# A nanobody against a helical face of a response regulatory domain

The surface this nanobody covers is largely helical, with an exposed phenylalanine, isoleucines and a methionine bordered by lysines and acidic side chains. It belongs to a response regulatory domain-containing protein from Flavobacterium.

Target sequence: MEVLNKMKKGLVYDNQKYFSRFLKYEFEQEFDFNVCRNFDYFDQKLNDYSVIIFVIYSEDEIFDFISVYKKGIPVIVCSFNKIILEKLKKMEDISVLDTSSLRSELIIELRNFFNFSIPQYVQK

Starting nanobody (VHH) sequence: EVQLVESGGGQVETGGSLRLSCQASGSILDLLAVAWFRQRPGKEREFVATIIIKYDITTYGSSVKGRFTISRDNAKSTVYLQMNSLKPEDTAVYYCYARLGLSPSWGQGTQVTVSS

Modelled complex:
């Protein structure tokens, strides 16, 4: 058995780059993140990802999220917008993250989410 | 697969109101979401409003928020778009969209024309 595991693949929807840059930097040892900036109906490769991270800035982007939401792949929705977070907290099968938190708190919350939700996730 | 039939389009003056209906062929409780899109002349189809059925979560495009309201009637298997304070720029073909699981379905569209 190989001692080193292959990096997990993550999909990030982020129209504005800022949070996806933070994700790539902080978790570069753990994930190969593919960042999408515009919604197209996504191709058949969704099953290749261990996690989907949606960064949502406005209410119309909730439709984009719903259009790609797929059971069986862990999903976390990230937003600075409290109205969006409160709406999405009603959904049972997703995690939400308030990106207005301190950087250190964001890292802890994301690692907790990965550890809980992704089989064989190893913090590095 | 779900069949969707829009109705309620027509001509109305600026400041007027219309209510669009989207009737689904089965129970809307089986759908993840129902949405309205529109296509203005010479433009790409654009998002108007959606309702996430299980949780009754509604969202609106920025150009219609405060003027349009999406709602539903489960007994009639119907989703509505109440359009108030209509403007000429709301002139478009309005389409209903739904998903049954991962299978998307579009209606045929209904024309809304807002005159000056």
């Amino acid at each position: 058995m190989e001692v080193l595991n292959k990096m997990k693949k993550g999909l990030v929807y982020d129209n504005q780059k800022y949070f996806s840059r933070f994700l790539k930097y902080e978790f570069e040892q753990e994930f190969d993140f593919n960042v999408c900036r515009n919604f197209d109906y996504f191709d058949q490769k969704l099953n290749d990802y261990s996690v989907i991270i949606f960064v949502i800035y406005s209410e119309d982007e909730i439709f984009d999220f719903i259009s790609v939401y797929k059971k069986g792949i862990p999903v976390i929705v990230c937003s600075f917008n409290k109205i969006i977070l409160e709406k999405l907290k009603k959904m049972e099968d997703i995690s939400v993250l308030d990106t207005s938190s301190l950087r250190s708190e964001l890292i802890i919350e994301l690692r907790n989410f990965f550890n809980f939700s992704i089989p064989q996730y190893v913090q590095k | 697969e779900v069949q969707l039939v829009e109705s309620g389009g027509g001509q109305v003056e600026t400041g007027g109101s219309l209510r669009l209906s989207c009737q689904a062929s089965g129970s809307i409780l089986d759908l993840l979401a129902v949405a309205w899109f529109r296509q203005r002349p010479g433009k790409e189809r654009e998002f108007v409003a959606t309702i996430i059925i299980k949780y009754d979560i509604t969202t609106y495009g920025s150009s219609v928020k405060g003027r349009f309201t999406i709602s539903r009637d489960n007994a009639k298997s119907t989703v509505y778009l109440q359009m108030n304070s209509l403007k000429p720029e709301d002139t478009a073909v309005y389409y209903c969209y739904a998903r049954l699981g991962l299978s998307p379905s579009w209606g045929q569209g209904t024309q809304v024309t807002v005159s000056s």

Every structure here is computed, and every statement about binding is a prediction drawn from those models, not a measurement. Numbering is sequential along each chain and follows no antibody scheme. Substitutions are always in the binder, and each variant is built on and compared with the incumbent, the best design so far.

## 1. K54I+Y55F

The K54I+Y55F variant is predicted to bind less tightly than the starting design, which remains the incumbent. In that design's CDR2, K54 forms a salt bridge with target E92, while Y55 lies against target K90 and M91 and hydrogen-bonds to the E92 backbone. The variant cannot be placed reliably. Removing both the charge and the hydroxyl plausibly weakens the hold on this target loop.

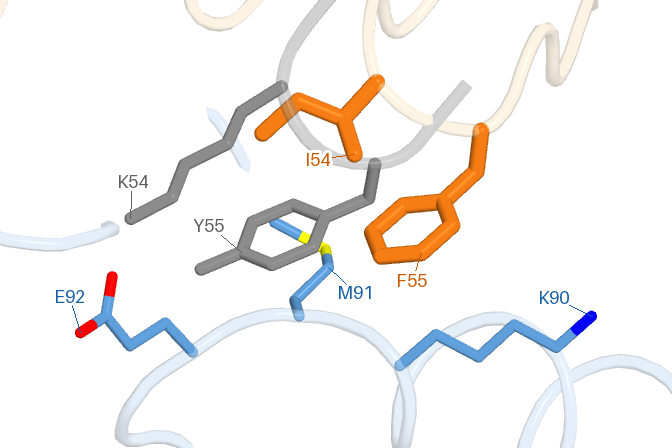
K54I+Y55F beside target K90, M91 and E92, with old side chains gray, new ones orange and target residues blue. In every panel, a dashed line is a polar contact in that particular model; the discussion ignores those that don't recur across predictions.

## 2. L32I+A33S+K54E

For L32I+A33S+K54E, modeled binding is weaker than the incumbent's. In CDR1, L32 rests on target I66, whereas I32 only grazes I66 and Y69. Binder position 33 stays marginal. The new E54 trades the salt bridge with target E92 for one with K70, but sits near the like charge of target D93. Looser packing and repulsion may both contribute.

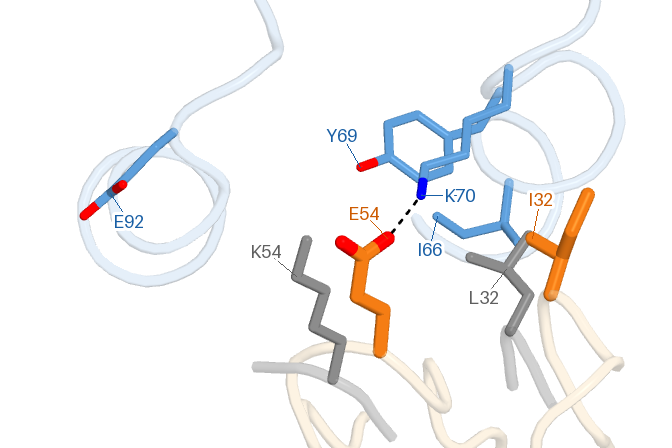
L32I and K54E with target I66, Y69, K70 and E92.

## 3. L29S+L32Y+P104E

With L29S+L32Y+P104E, the binder is expected to rank far below the incumbent. Of the original residues, only L32 has a steady contact, with target I66, and the variant yields no dependable complex. A bulky tyrosine may fit that spot poorly, although the other substitutions could alter the shapes of CDR1 and CDR3.

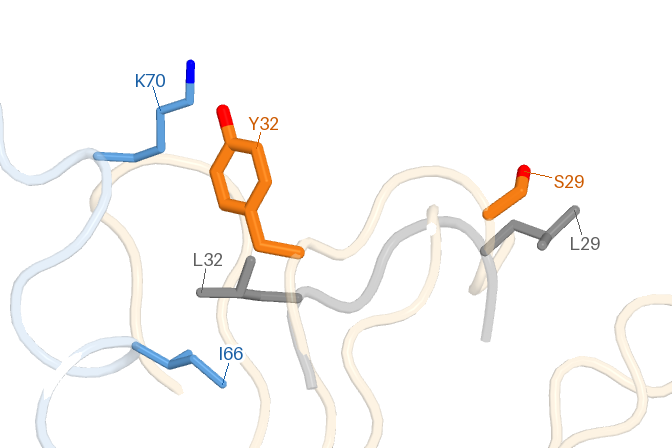
L29S and L32Y shown with target I66 and K70.

## 4. Y55F+I57Y

If we introduce Y55F+I57Y, the prediction is much looser binding. In the incumbent's CDR2, I57 nestles against target K87, K90 and M91, where methionine and the hydrocarbon stems of lysine suit an aliphatic partner. The variant's position is uncertain, but a large ring could crowd this patch just as binder residue 55 loses its hydroxyl.

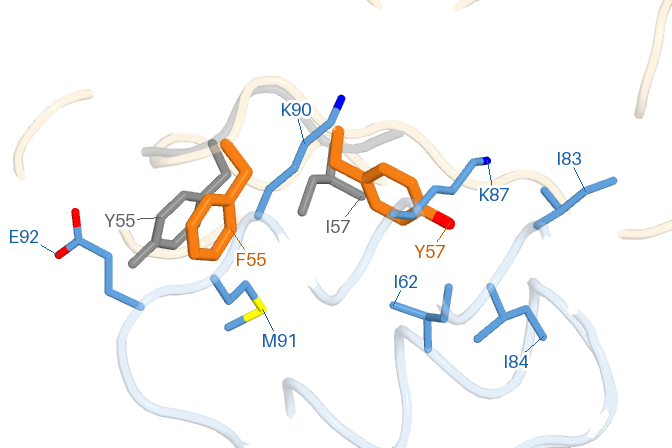
Y55F+I57Y laid onto the incumbent's pose, near target K87, K90, M91 and E92.

## 5. I57T+Y97W

If I57T+Y97W is introduced, the computed verdict is severe impairment. Threonine offers less nonpolar surface to target K87, K90 and M91, while tryptophan enlarges a CDR3 residue that already touches target F63. Lost packing and crowding are both possible, and there is no trustworthy arrangement to distinguish them.

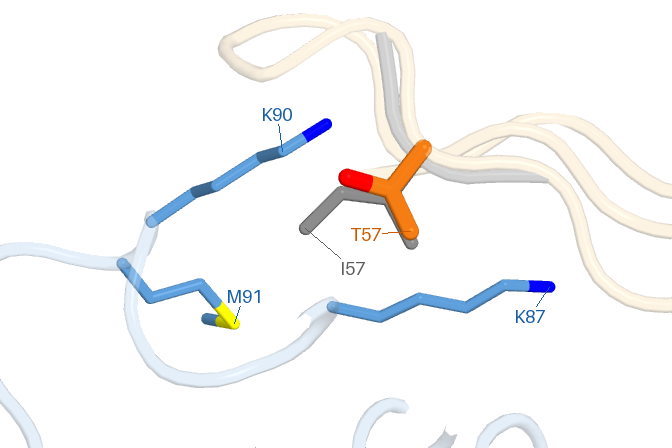
I57T superimposed on the incumbent's pose, with target K87, K90 and M91.

## 6. Y55D+T59N

For Y55D+T59N, the result is a large loss of predicted binding. Aspartate removes the ring that covers target K90 and M91 and could bring negative charge near E92. Asparagine replaces a CDR2 threonine that touches target E59 and I62. The variant finds no convincing placement, perhaps because both contacts lose nonpolar surface.

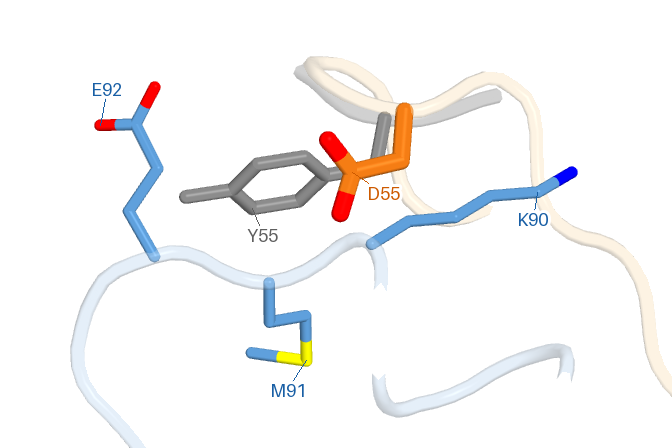
Y55D laid onto the incumbent's pose beside target K90, M91 and E92.

## 7. T59L+Y97N+R99I

The T59L+Y97N+R99I variant is predicted to bind more tightly and becomes the incumbent. Binder L59 keeps the contacts with target E59 and I62, and N97 still touches target F63. In CDR3, R99 hydrogen-bonds to the backbone of target I66 and S67; I99 gives up those bonds and packs against F63, I66 and S67. Better nonpolar coverage of this helix is a reasonable explanation, though no single substitution can take the credit.

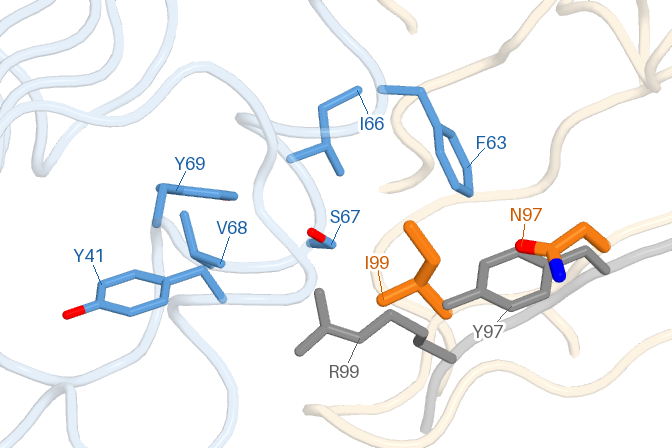
Y97N and R99I with target F63, I66 and S67.

## 8. Y55T+N97D+I99K

For Y55T+N97D+I99K, modeled binding is far weaker than that of the new incumbent, and the binder's orientation is unresolved. Charged groups replace binder N97 and I99, both neighbors of target F63, where shedding their water would probably be costly. Threonine also lacks the reach of Y55 toward target K90, M91 and E92.

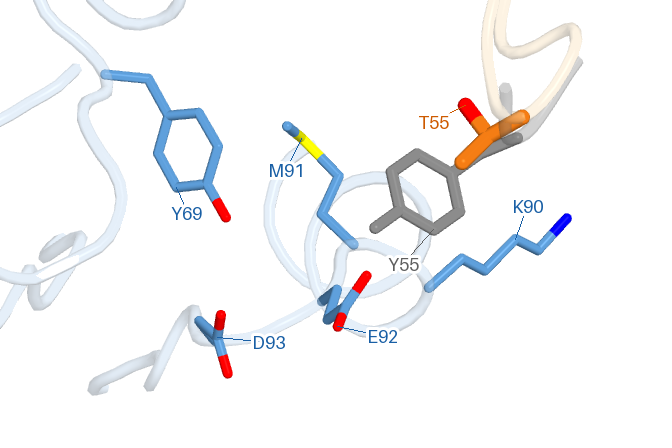
Y55T with target K90, M91, E92 and D93.

## 9. L32A+Y55P

With L32A+Y55P, the binder is expected to fall well below the incumbent. There, L32 contacts target I66, Y69 and K70, but alanine merely brushes I66. P55 still meets target K90 and M91 yet loses the hydrogen bond to E92. The salt bridge from binder K54 to E92 also disappears, as does the contact of binder I57 with K90, suggesting that both loops lose their grip.

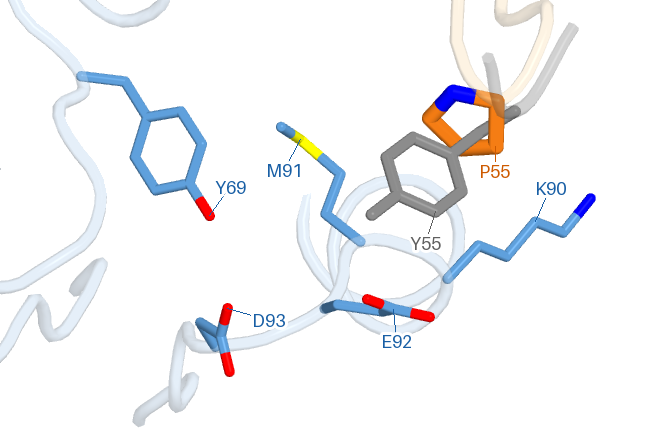
Y55P beside target K90, M91 and E92.

## 10. L59T+L102D

If we introduce L59T+L102D, predicted binding holds about steady, and the incumbent stays. T59 touches target E59 and I62 as leucine does. In CDR3, L102 scarcely reaches the target, whereas D102 forms a salt bridge with target K71. An exposed ion pair may add little, or its benefit may offset a cost of the smaller residue 59.

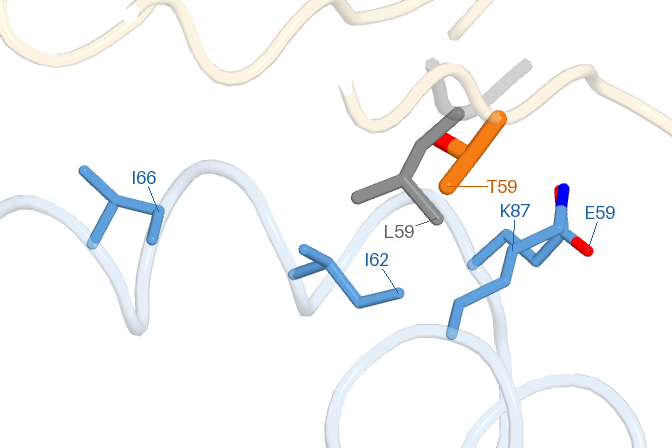
L59T with target E59, I62, I66 and K87.

## 11. L32I+I57Q

If L32I+I57Q is introduced, the computed verdict is a steep decline, with no reliable bound structure. Isoleucine moves the branch point of a side chain fitted against target I66, Y69 and K70. Glutamine puts a polar amide where binder I57 meets target K87, K90 and M91. Either could spoil the packing.

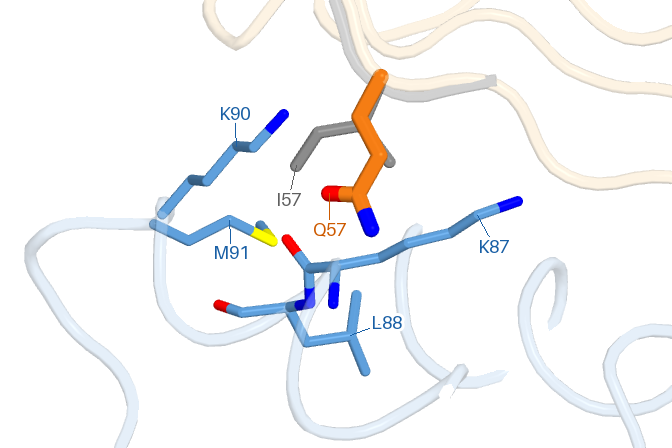
I57Q overlaid on the incumbent's pose, near target K87, L88, K90 and M91.

## 12. L32Y+Y55M

For L32Y+Y55M, the result is a loss of predicted binding relative to the incumbent. The binder shifts: Y32 meets target Y69 and M91 and hydrogen-bonds to D93, while M55 settles against target I62, K87, L88 and M91. These contacts apparently fail to repay what is surrendered, including the salt bridge from binder K54 to target E92 and the packing of framework F47 against target D60.

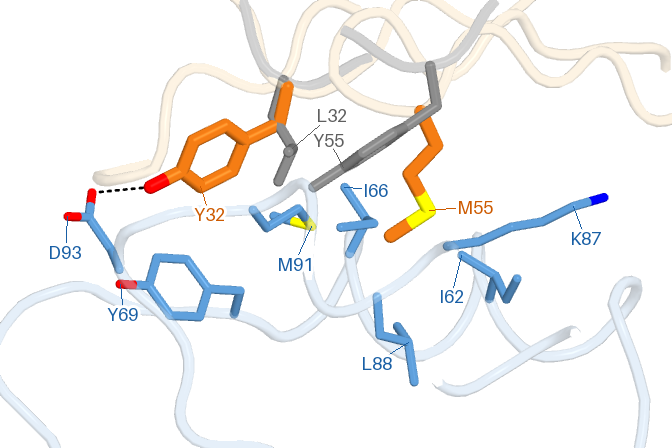
L32Y+Y55M with target I62, Y69, K87, M91 and D93, the incumbent being laid onto the variant's pose.

## 13. A33Y+I57L

The A33Y+I57L variant is predicted to bind more tightly and takes over as incumbent. Where A33 hardly touches target I66, Y33 reaches target F63. L57 keeps target K87 and M91 but leaves K90. Nearby, binder K54 and Y55 transfer their salt bridge and hydrogen bond from target E92 to D93, and binder T50 gains contact with F63. The gain could come from the new ring, the resettled CDR2 or both.

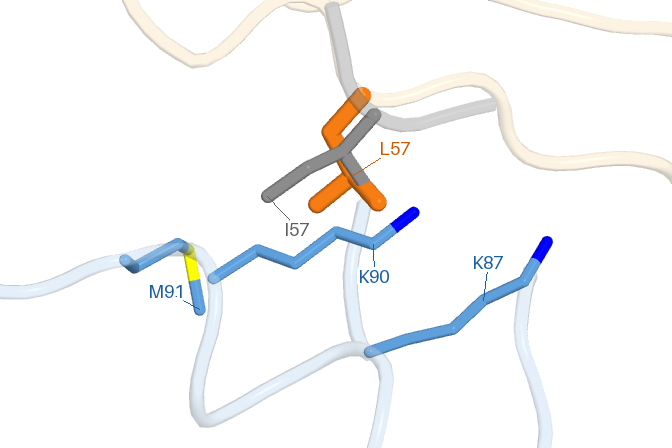
I57L with target K87, K90 and M91.

## 14. Y33A+T50S

For Y33A+T50S, modeled binding is stronger again, and this variant becomes the incumbent. The restored A33 only skims target F63, S50 keeps threonine's contact with that ring, and binder I99 gains packing against target F63 and S67. Trimming bulk may let CDR3 settle closer. The tyrosine at binder position 33 is evidently dispensable, at least alongside S50 and L57.

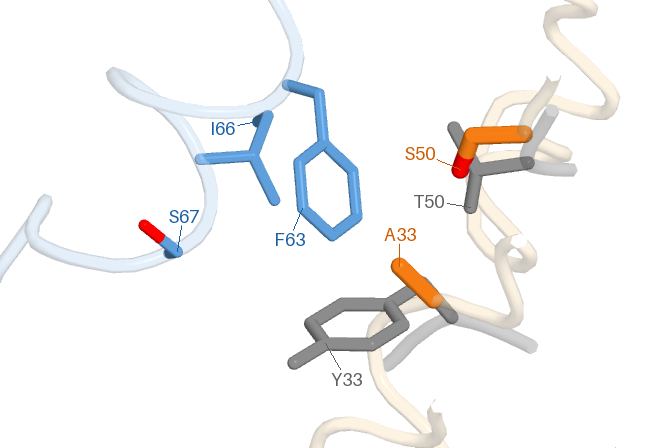
Y33A+T50S with target F63, I66 and S67.

## 15. A33V+L59Q+L102E

With A33V+L59Q+L102E, the binder is expected to rank far below the incumbent. In that design, L59 spans target E59, I62 and F63, and L102 lies against target K70. The variant makes both leucines polar and adds a branched residue near F63. No credible complex emerges, so the contacts cannot show which substitution matters.

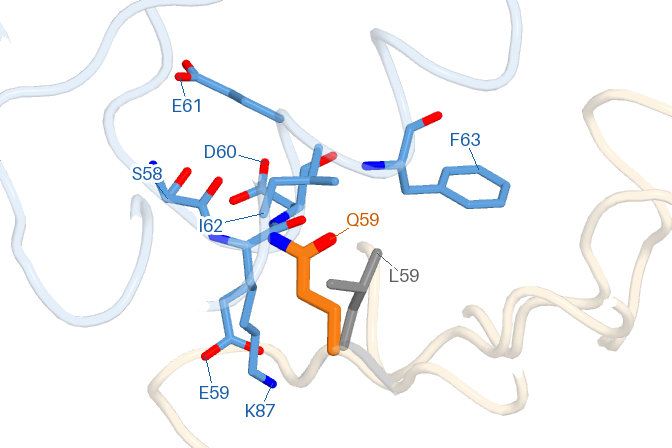
L59Q laid onto the incumbent's pose, near target E59, I62 and F63.

## 16. A35V+Y55F+L59R

If we introduce A35V+Y55F+L59R, the prediction is much looser binding, in a different orientation. Binder A35 touches target F63, but V35 has no lasting contact. F55 lies against target K87 instead of M91 and D93, and R59 forms salt bridges with target D60 and D64. The new ion pairs seem a poor exchange for the incumbent's fit.

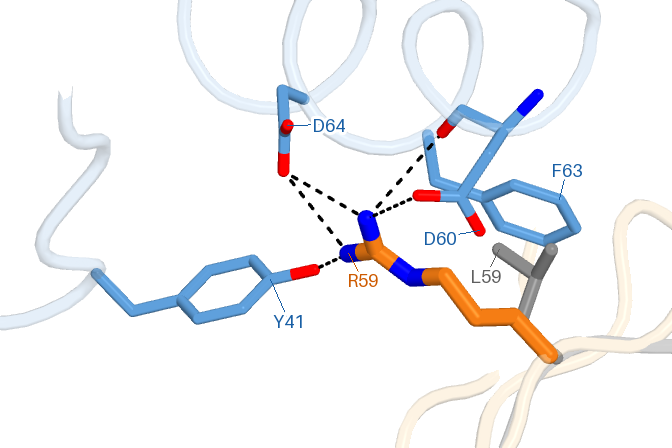
L59R with target D60, F63 and D64, the incumbent being laid onto the variant's pose.

## 17. L59M+I99P

If L59M+I99P is introduced, the computed verdict is severe impairment. M59 retains target I62 but loses E59 and F63. P99 still touches target F63 and S67, while binder Y55 loses its packing and hydrogen bond with target D93. Methionine's flexibility or proline's constraint on the CDR3 backbone may disturb how the binder sits.

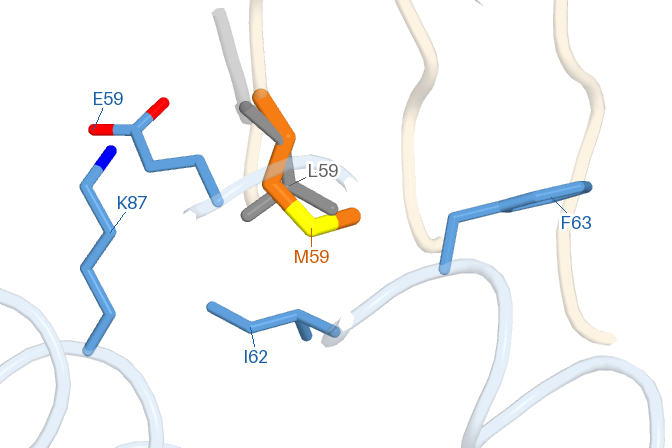
L59M with target E59, I62, F63 and K87.

## The resulting design

The best design is variant 14, predicted to bind far better than the start. It carries T50S+I57L+T59L+Y97N+R99I.

Final sequence: EVQLVESGGGQVETGGSLRLSCQASGSILDLLAVAWFRQRPGKEREFVASIIIKYDLTLYGSSVKGRFTISRDNAKSTVYLQMNSLKPEDTAVYYCNAILGLSPSWGQGTQVTVSS

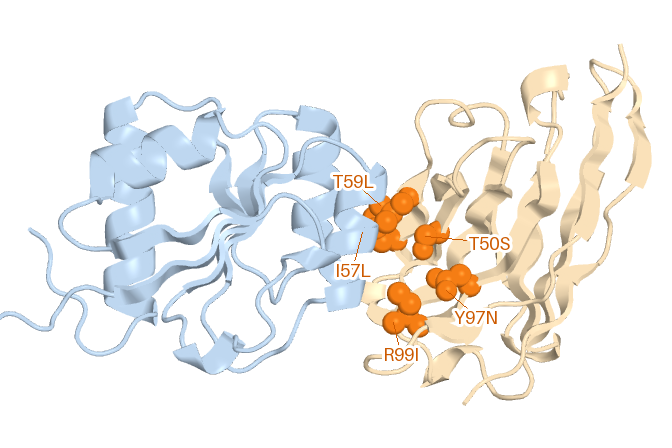
The whole final complex, with the target pale blue, the binder pale orange and side chains that differ from the start as orange spheres.

## What this target wants from a binder

The predictions favor a close, mostly nonpolar enclosure of target F63, supplied by binder A35, S50, L59 and I99 together with framework F37 and F47. Binder I52 extends the cover to target I66. The favored combination has small side chains at 35 and 50, branched aliphatic ones at 59 and 99, and a neutral asparagine at 97, although threonine at 59 is tolerated alongside D102.

On the adjoining patch, the models favor leucine at binder position 57 against target K87 and M91, with Y55 and K54 offering a hydrogen bond and a positive charge to the acidic target loop at E92 and D93. Every variant that replaces Y55 or K54 is predicted to bind more weakly. Binder K65 pairs with target E59, and the backbones of binder T58 and Y60 hydrogen-bond to target K87 and E59, respectively.

Because substitutions always come in groups, the cautions are inferences. The predictions disfavor replacing binder L32, putting a polar or aromatic residue at 57, or exchanging I99 for lysine or proline. They also give no reward for new salt bridges that come at the expense of the established packing.